Editing an antibody Fv against a Methylococcaceae carboxypeptidase family protein

The starting design was an antibody Fv set against a carboxypeptidase family protein from Methylococcaceae, possibly a single domain of it. Structures and changes in binding were all computed, with nothing measured at the bench.

Target: MKKLRYTLILPCFLFSLYAFADEYPLNPQTQGDVTFVSGGIGEDERNAMKTIKGDYNLNLLFAAKGSGEFAADLNVRIADAKGNVLVETVTDGPYLFARLKPGNYIVTAEKDGKVMRQKARIGNNRATSLSFYWPQE

Starting design: VH: QVQLKESGPGLVQPSQTLSLTCTVSGFSLTSSEVNWVRQATGRGLEWMGGVGSGGSIDYNSALKSRLTITRDTSKSQVFLKMHSLQSEDTATYYCARQNDTPKKITWRFDAWGQGTTVTVSS VL: DIQMTQSPASLSASLGETVTIECRASEDVGIELAWYQQKPGKSPQLLIYNTDQLETGVPSRFSGSGSGTQYSLKINSLQSEDVASYFCQHKDDDIATFGGGTKLELK

The predicted pose of the binder on its target:
């Protein structure tokens, strides 16, 4: 009986459960021991990022200097004090959140050949926030 | 025209709960953040908390234990409740708008209500 | 938490003078700084946002500048209608913090 063979429905049900578990589909990723997520294009995605922000201890924001226009598609690297690259990714929106072990890090962001670097100190209690503001031509 | 108007009691007794309403017009609560700010006479401005366009709520950490902010988007109203009032809570209370856009940082208050004065006195 | 420190707390100046009001942040706040004017008996009004952007209708004699932890509001050619209290503000996606204010008076 074709109705009792729900092989296709079981995969669809699993996909539906996956979609229901993520009310808005952010794309968290892991590189080594570091979990990170980028997003925030539009109000719904910004609200979703805000909901999960507490799971992370490094918060990055990218925008144009002056106008404050949100930026995305930046090449971002996070390295430890020894120079080991822990995260290398392209941002999906104006925000990138990462969970790092306590320590000192260098965050490098690049867009259109322009590179900006900032140091980040990660402690045990409080999240660290960094903003990168690109000059507009 | 963008407008915000605060309403509520002018006089309240110590230890009671303050309830204020911010009624807005000329914009949607689903496209703007509304914030509460108070000012004691002759003093500076103190941000109390706000509700974002998506409904997320943030509080001033110093007031968080006794504040509740809610909204009703269909009535264009934002509510403030503050428990355990003391004389130090005597102030003018404002609501203010942050107009949200998906494209850029708009983190500033570009429209303010006229304020409502609340006195906490026996 | 970010703290905003304004100076001076009060200021007296003559018509036509240039005045400068300072605002210091406890951490780097980037462009996330605004200035408000509050005339006596009135609600605050936005003057400047994103450090140096004038709000619509604000006279060009007002200007903002700064970066990192140091920010300034400048009023060129002071007018009588500029008698007010001025507040700097840091705001991000989550919280807002105001400076203590600067009361500007005419001599």

Numbering runs sequentially along each chain, and binder residues are marked VH or VL. CDR-H3 lay along the target's loop from Lys65 to Phe70, where VH Lys103 and Ile105 made backbone hydrogen bonds with Phe70 and Gly68. VL CDR-L1 covered the target's strand residue Tyr133, and CDR-L2 met the loop at Gly66 and Ser67. VH Asp58 and VL Asp94 faced a helical stretch of the target bearing Lys50 and Lys53.

Trial 1. VH Thr101 to Ser changed a CDR-H3 residue that made a backbone hydrogen bond with the target's Arg46. The design was predicted to bind far more tightly and became the current lead. Serine kept that bond, while VH Asp100 came near the target's Glu43, a like charge. These contacts do not explain the gain, though losing threonine's branch may have let the loop settle more easily.

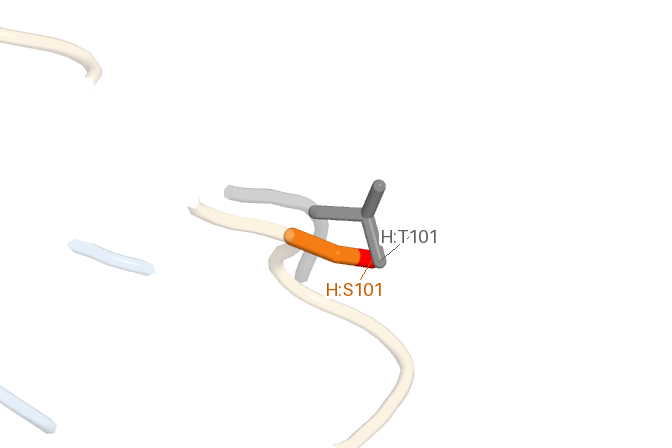
VH Thr101 to Ser, with the old side chain gray and the new one orange; target residues, blue in the close-ups, are too distant to be drawn here. These views use one predicted model apiece and draw its polar contacts as dashes; the description keeps to bonds found in a majority of the models.

Trial 2. VL Glu32 to Asp shortened a CDR-L1 side chain that hydrogen-bonded to the target's Ser131 and Tyr133 and rested against the tyrosine. It scored below the current lead. Aspartate kept only the bond to Tyr133, and VH Ile105 lost its packing against the target's Gly68. The charge was unchanged, so reach probably mattered.

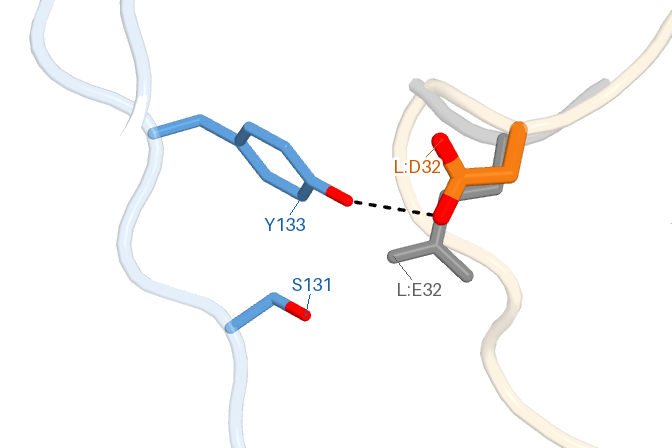
VL Glu32 to Asp, with the target's Ser131 and Tyr133.

Trial 3. VL Asp94, in CDR-L3, formed salt bridges with the target's Lys50 and Lys53, and the edit was Asp94 to Gln. Predicted binding weakened. Glutamine offered only a hydrogen bond to Lys53, presumably a poor substitute for a negative charge between lysines.

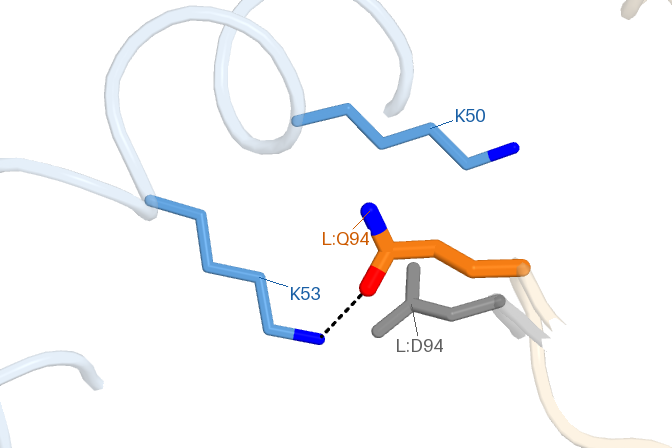
VL Asp94 to Gln, beside the target's Lys50 and Lys53.

Trial 4. VH Ser31 to Asn enlarged a CDR-H1 residue that only grazed the target's Glu43. The result scored far below the current lead. Asparagine did make a hydrogen bond to Glu43, so the contacts leave the drop unexplained.

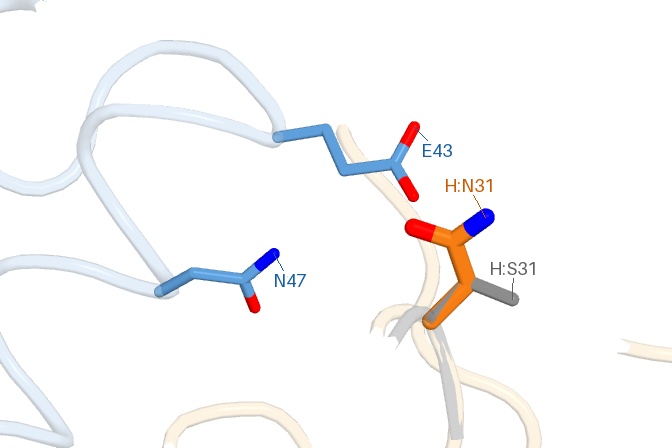
VH Ser31 to Asn near the target's Glu43 and Asn47, with the old binder laid onto the new pose.

Trial 5. VL Ile31 to Pro replaced a CDR-L1 side chain that lay against the target's Lys65 and Tyr133. This variant was predicted to bind more weakly. Proline held Tyr133 but not Lys65, and the hydrogen bonds from VL Glu32 to Ser131 and from VL Asn50 to the Ser67 backbone disappeared. VH Ile105 traded Gly68 for Leu61 on the target. Isoleucine's span from strand to loop may have steadied this whole patch.

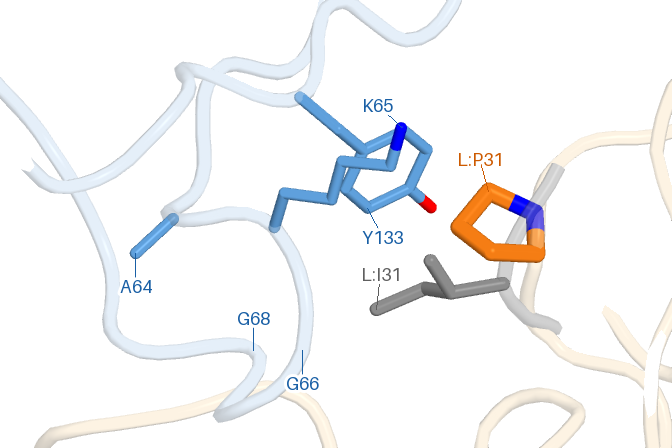
VL Ile31 to Pro, with the target's Ala64, Lys65, Gly66, Gly68 and Tyr133.

Trial 6. VL Asp94 to Gly removed the side chain that paired with the target's Lys50 and Lys53. The design scored below the current lead. Glycine made no lasting contact, and VH Ser101 lost its backbone bond to the target's Arg46. As with glutamine, the missing charge was the likely cost.

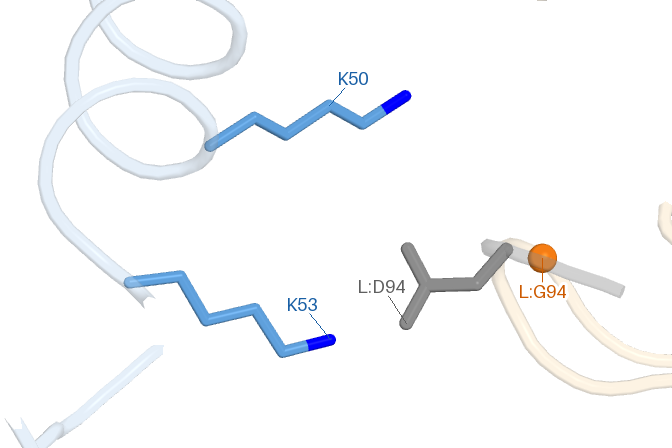
VL Asp94 to Gly, with the target's Lys50 and Lys53.

Trial 7. VL Asp94 to Trp put a large aromatic ring in place of the same salt-bridging carboxylate. Binding was predicted to be weaker. Tryptophan spread over the target's Lys50, Lys53, Tyr95 and Phe97, and VL Asp93 gained a salt bridge with Arg46. Even this broader contact apparently could not repay the lost pairing with the lysines.

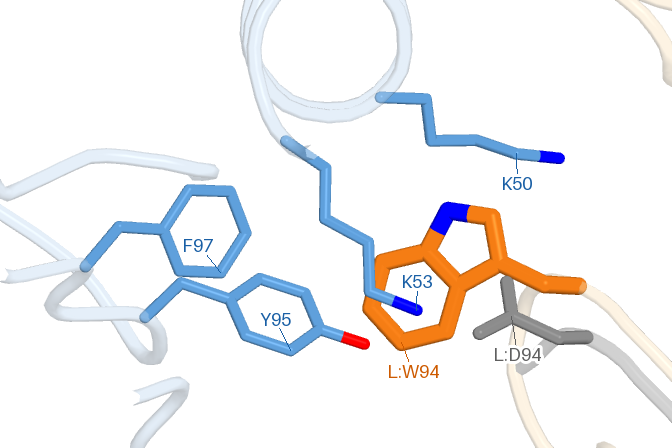
VL Asp94 to Trp, among the target's Lys50, Lys53, Tyr95 and Phe97.

Trial 8. VL Gly30 to Met added a side chain where CDR-L1 just brushed the target's Tyr133. It scored below the current lead. Methionine settled against the target's Ser131 and Tyr133, which does not by itself account for the decline. Perhaps the CDR needed glycine's small size or backbone freedom.

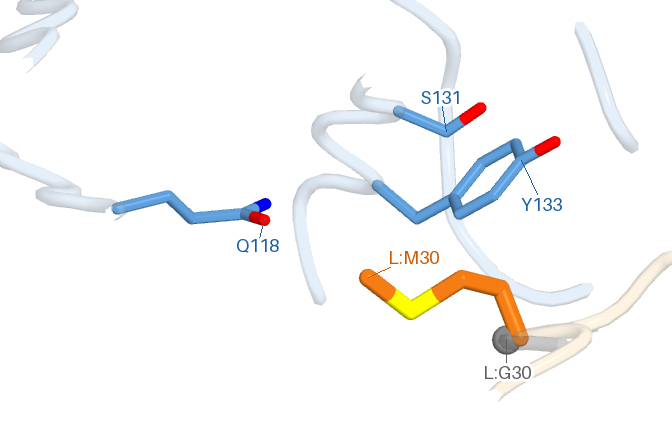
VL Gly30 to Met, with the target's Gln118, Ser131 and Tyr133.

Trial 9. VH Trp107, in CDR-H3, rested on the target's strand residue Leu61, and the edit was Trp107 to Tyr. The model predicted weaker binding. Tyrosine still met Leu61, but its surroundings shifted. VH Lys104 took over from Ile105 in packing against the target's Gly68, and VL Asp52 gained a salt bridge with Lys65. The target's Glu43 lost both a hydrogen bond from VH Ser53 and its like-charged neighbour VH Asp100. The larger indole may have held CDR-H3 in a better position.

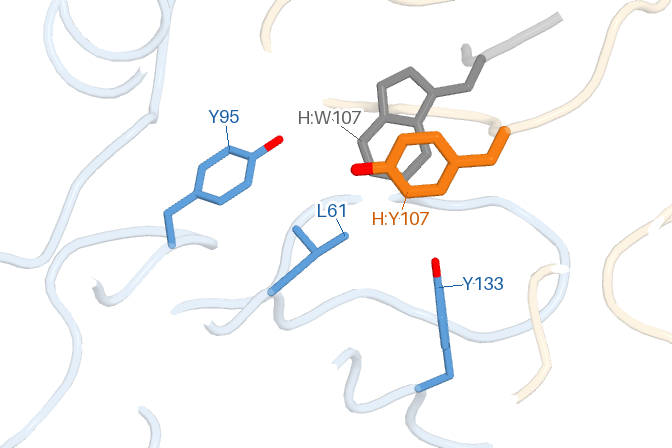
VH Trp107 to Tyr, with the target's Leu61, Tyr95 and Tyr133.

Trial 10. VL Glu32 to Tyr exchanged the carboxylate that bonded to the target's Ser131 and Tyr133 for an aromatic ring. The design was predicted to bind far more weakly. Tyrosine lay against the target's Leu61 and Tyr133 but made neither bond. VL Ile31 gained a backbone bond to Tyr133, while VH Ile105 lost its packing on Gly68 and VL Asn50 its bond to Ser67. Together with the aspartate result, this suggested that the site needed glutamate's length as well as its polar tip.

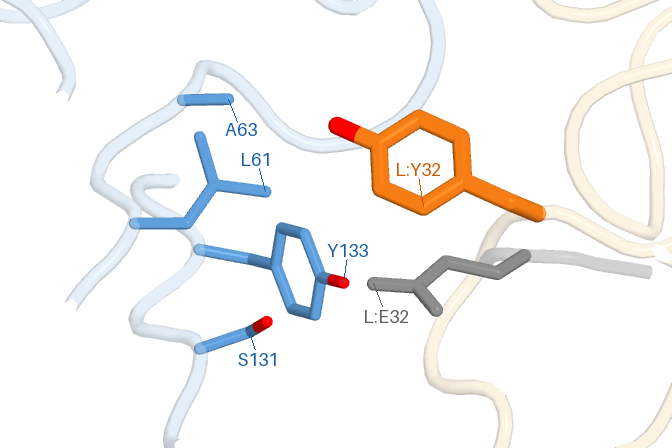
VL Glu32 to Tyr, with the target's Leu61, Ala63, Ser131 and Tyr133.

Trial 11. VL Gln53 to Arg altered a CDR-L2 residue that sat against the target's Gly66. It scored above the current lead and took its place, carrying VH Ser101 along. Arginine rested on Gly66 too, with no new salt bridge. Its longer chain might cover the loop better, but the contacts offered no clear reason.

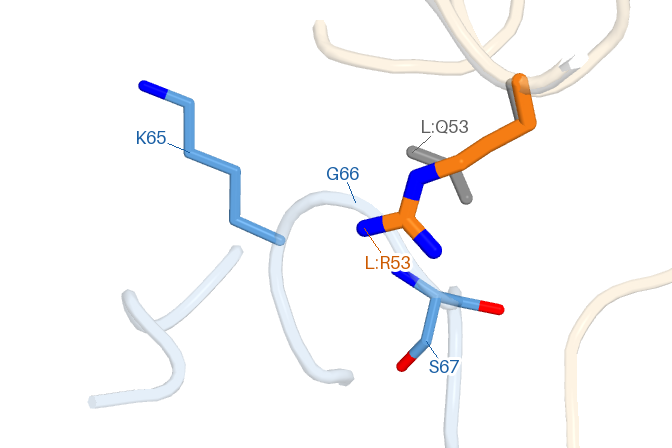
VL Gln53 to Arg, beside the target's Lys65, Gly66 and Ser67.

Trial 12. VL Ile31 to Val trimmed a carbon from the side chain spanning the target's Lys65 and Tyr133. Predicted binding was weaker than the current lead's. Valine reached only Tyr133, although VH Asp100 gained a salt bridge with the target's Arg46. Both valine and proline gave up Lys65, which pointed to isoleucine's reach as the useful feature.

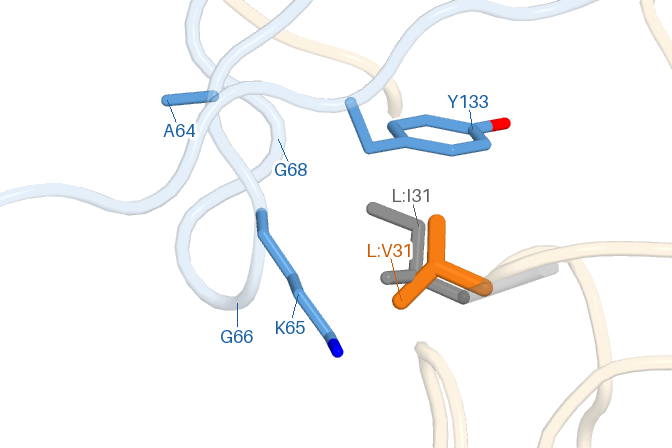
VL Ile31 to Val, with the target's Ala64, Lys65, Gly66, Gly68 and Tyr133.

Trial 13. VL Gly30 to Leu placed a branched side chain where glycine had hardly met the target's Tyr133. This design scored far below the current lead. Leucine contacted the target's Ser131 and Tyr133, as methionine had, and VH Ile105 picked up Leu61. Added packing again came with a poorer prediction, consistent with a position that tolerated little bulk.

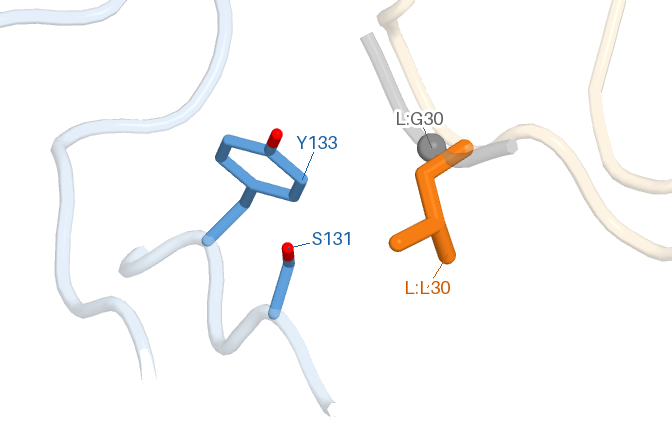
VL Gly30 to Leu, against the target's Ser131 and Tyr133.

Trial 14. VH Lys104 to Pro changed a CDR-H3 residue that lay against the target's Glu69. The variant was predicted to bind far more weakly. The model could not place it with confidence, so no new contacts could be trusted. Proline may have distorted the backbone between VH Lys103 and Ile105, both of which bonded to the target's loop.

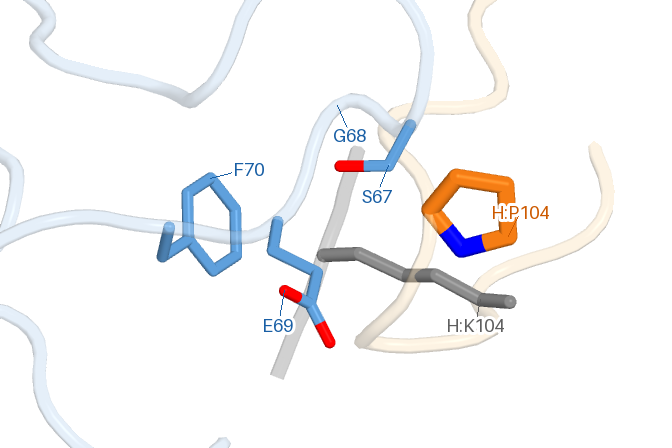
VH Lys104 to Pro, with the target's Ser67, Gly68, Glu69 and Phe70.

The best design overall came from trial 11 and combined VH Thr101 to Ser with VL Gln53 to Arg. It scored far above the starting design, with a confidently modelled interface.

Final design: VH: QVQLKESGPGLVQPSQTLSLTCTVSGFSLTSSEVNWVRQATGRGLEWMGGVGSGGSIDYNSALKSRLTITRDTSKSQVFLKMHSLQSEDTATYYCARQNDSPKKITWRFDAWGQGTTVTVSS VL: DIQMTQSPASLSASLGETVTIECRASEDVGIELAWYQQKPGKSPQLLIYNTDRLETGVPSRFSGSGSGTQYSLKINSLQSEDVASYFCQHKDDDIATFGGGTKLELK

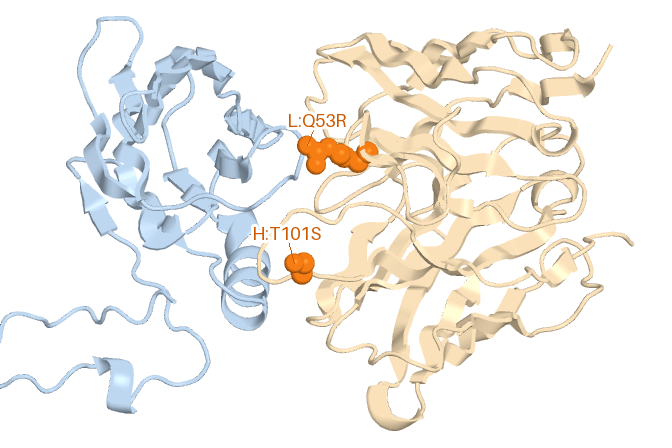
The final complex, with the target pale blue, the binder pale orange and the side chains that differ from the start as orange spheres.

For this target, the predictions favored a CDR-H3 that paired backbone to backbone with the target's Gly68 and Phe70, with serine at VH 101, lysine rather than proline at VH 104, and tryptophan at VH 107 over Leu61. Around the target's Tyr133 they favored isoleucine at VL 31, long enough to reach Lys65, and glutamate at VL 32, long enough to reach Ser131. The target's Lys50 and Lys53 called for a negative charge at VL 94, with the untested VH Asp58 also pairing with Lys50. Over the target's Gly66, arginine was preferred to glutamine at VL 53. The predictions argued against shortening VL Ile31 or Glu32, trading charged contacts for aromatic bulk, and enlarging VL Gly30 or VH Ser31, even when doing so added contacts.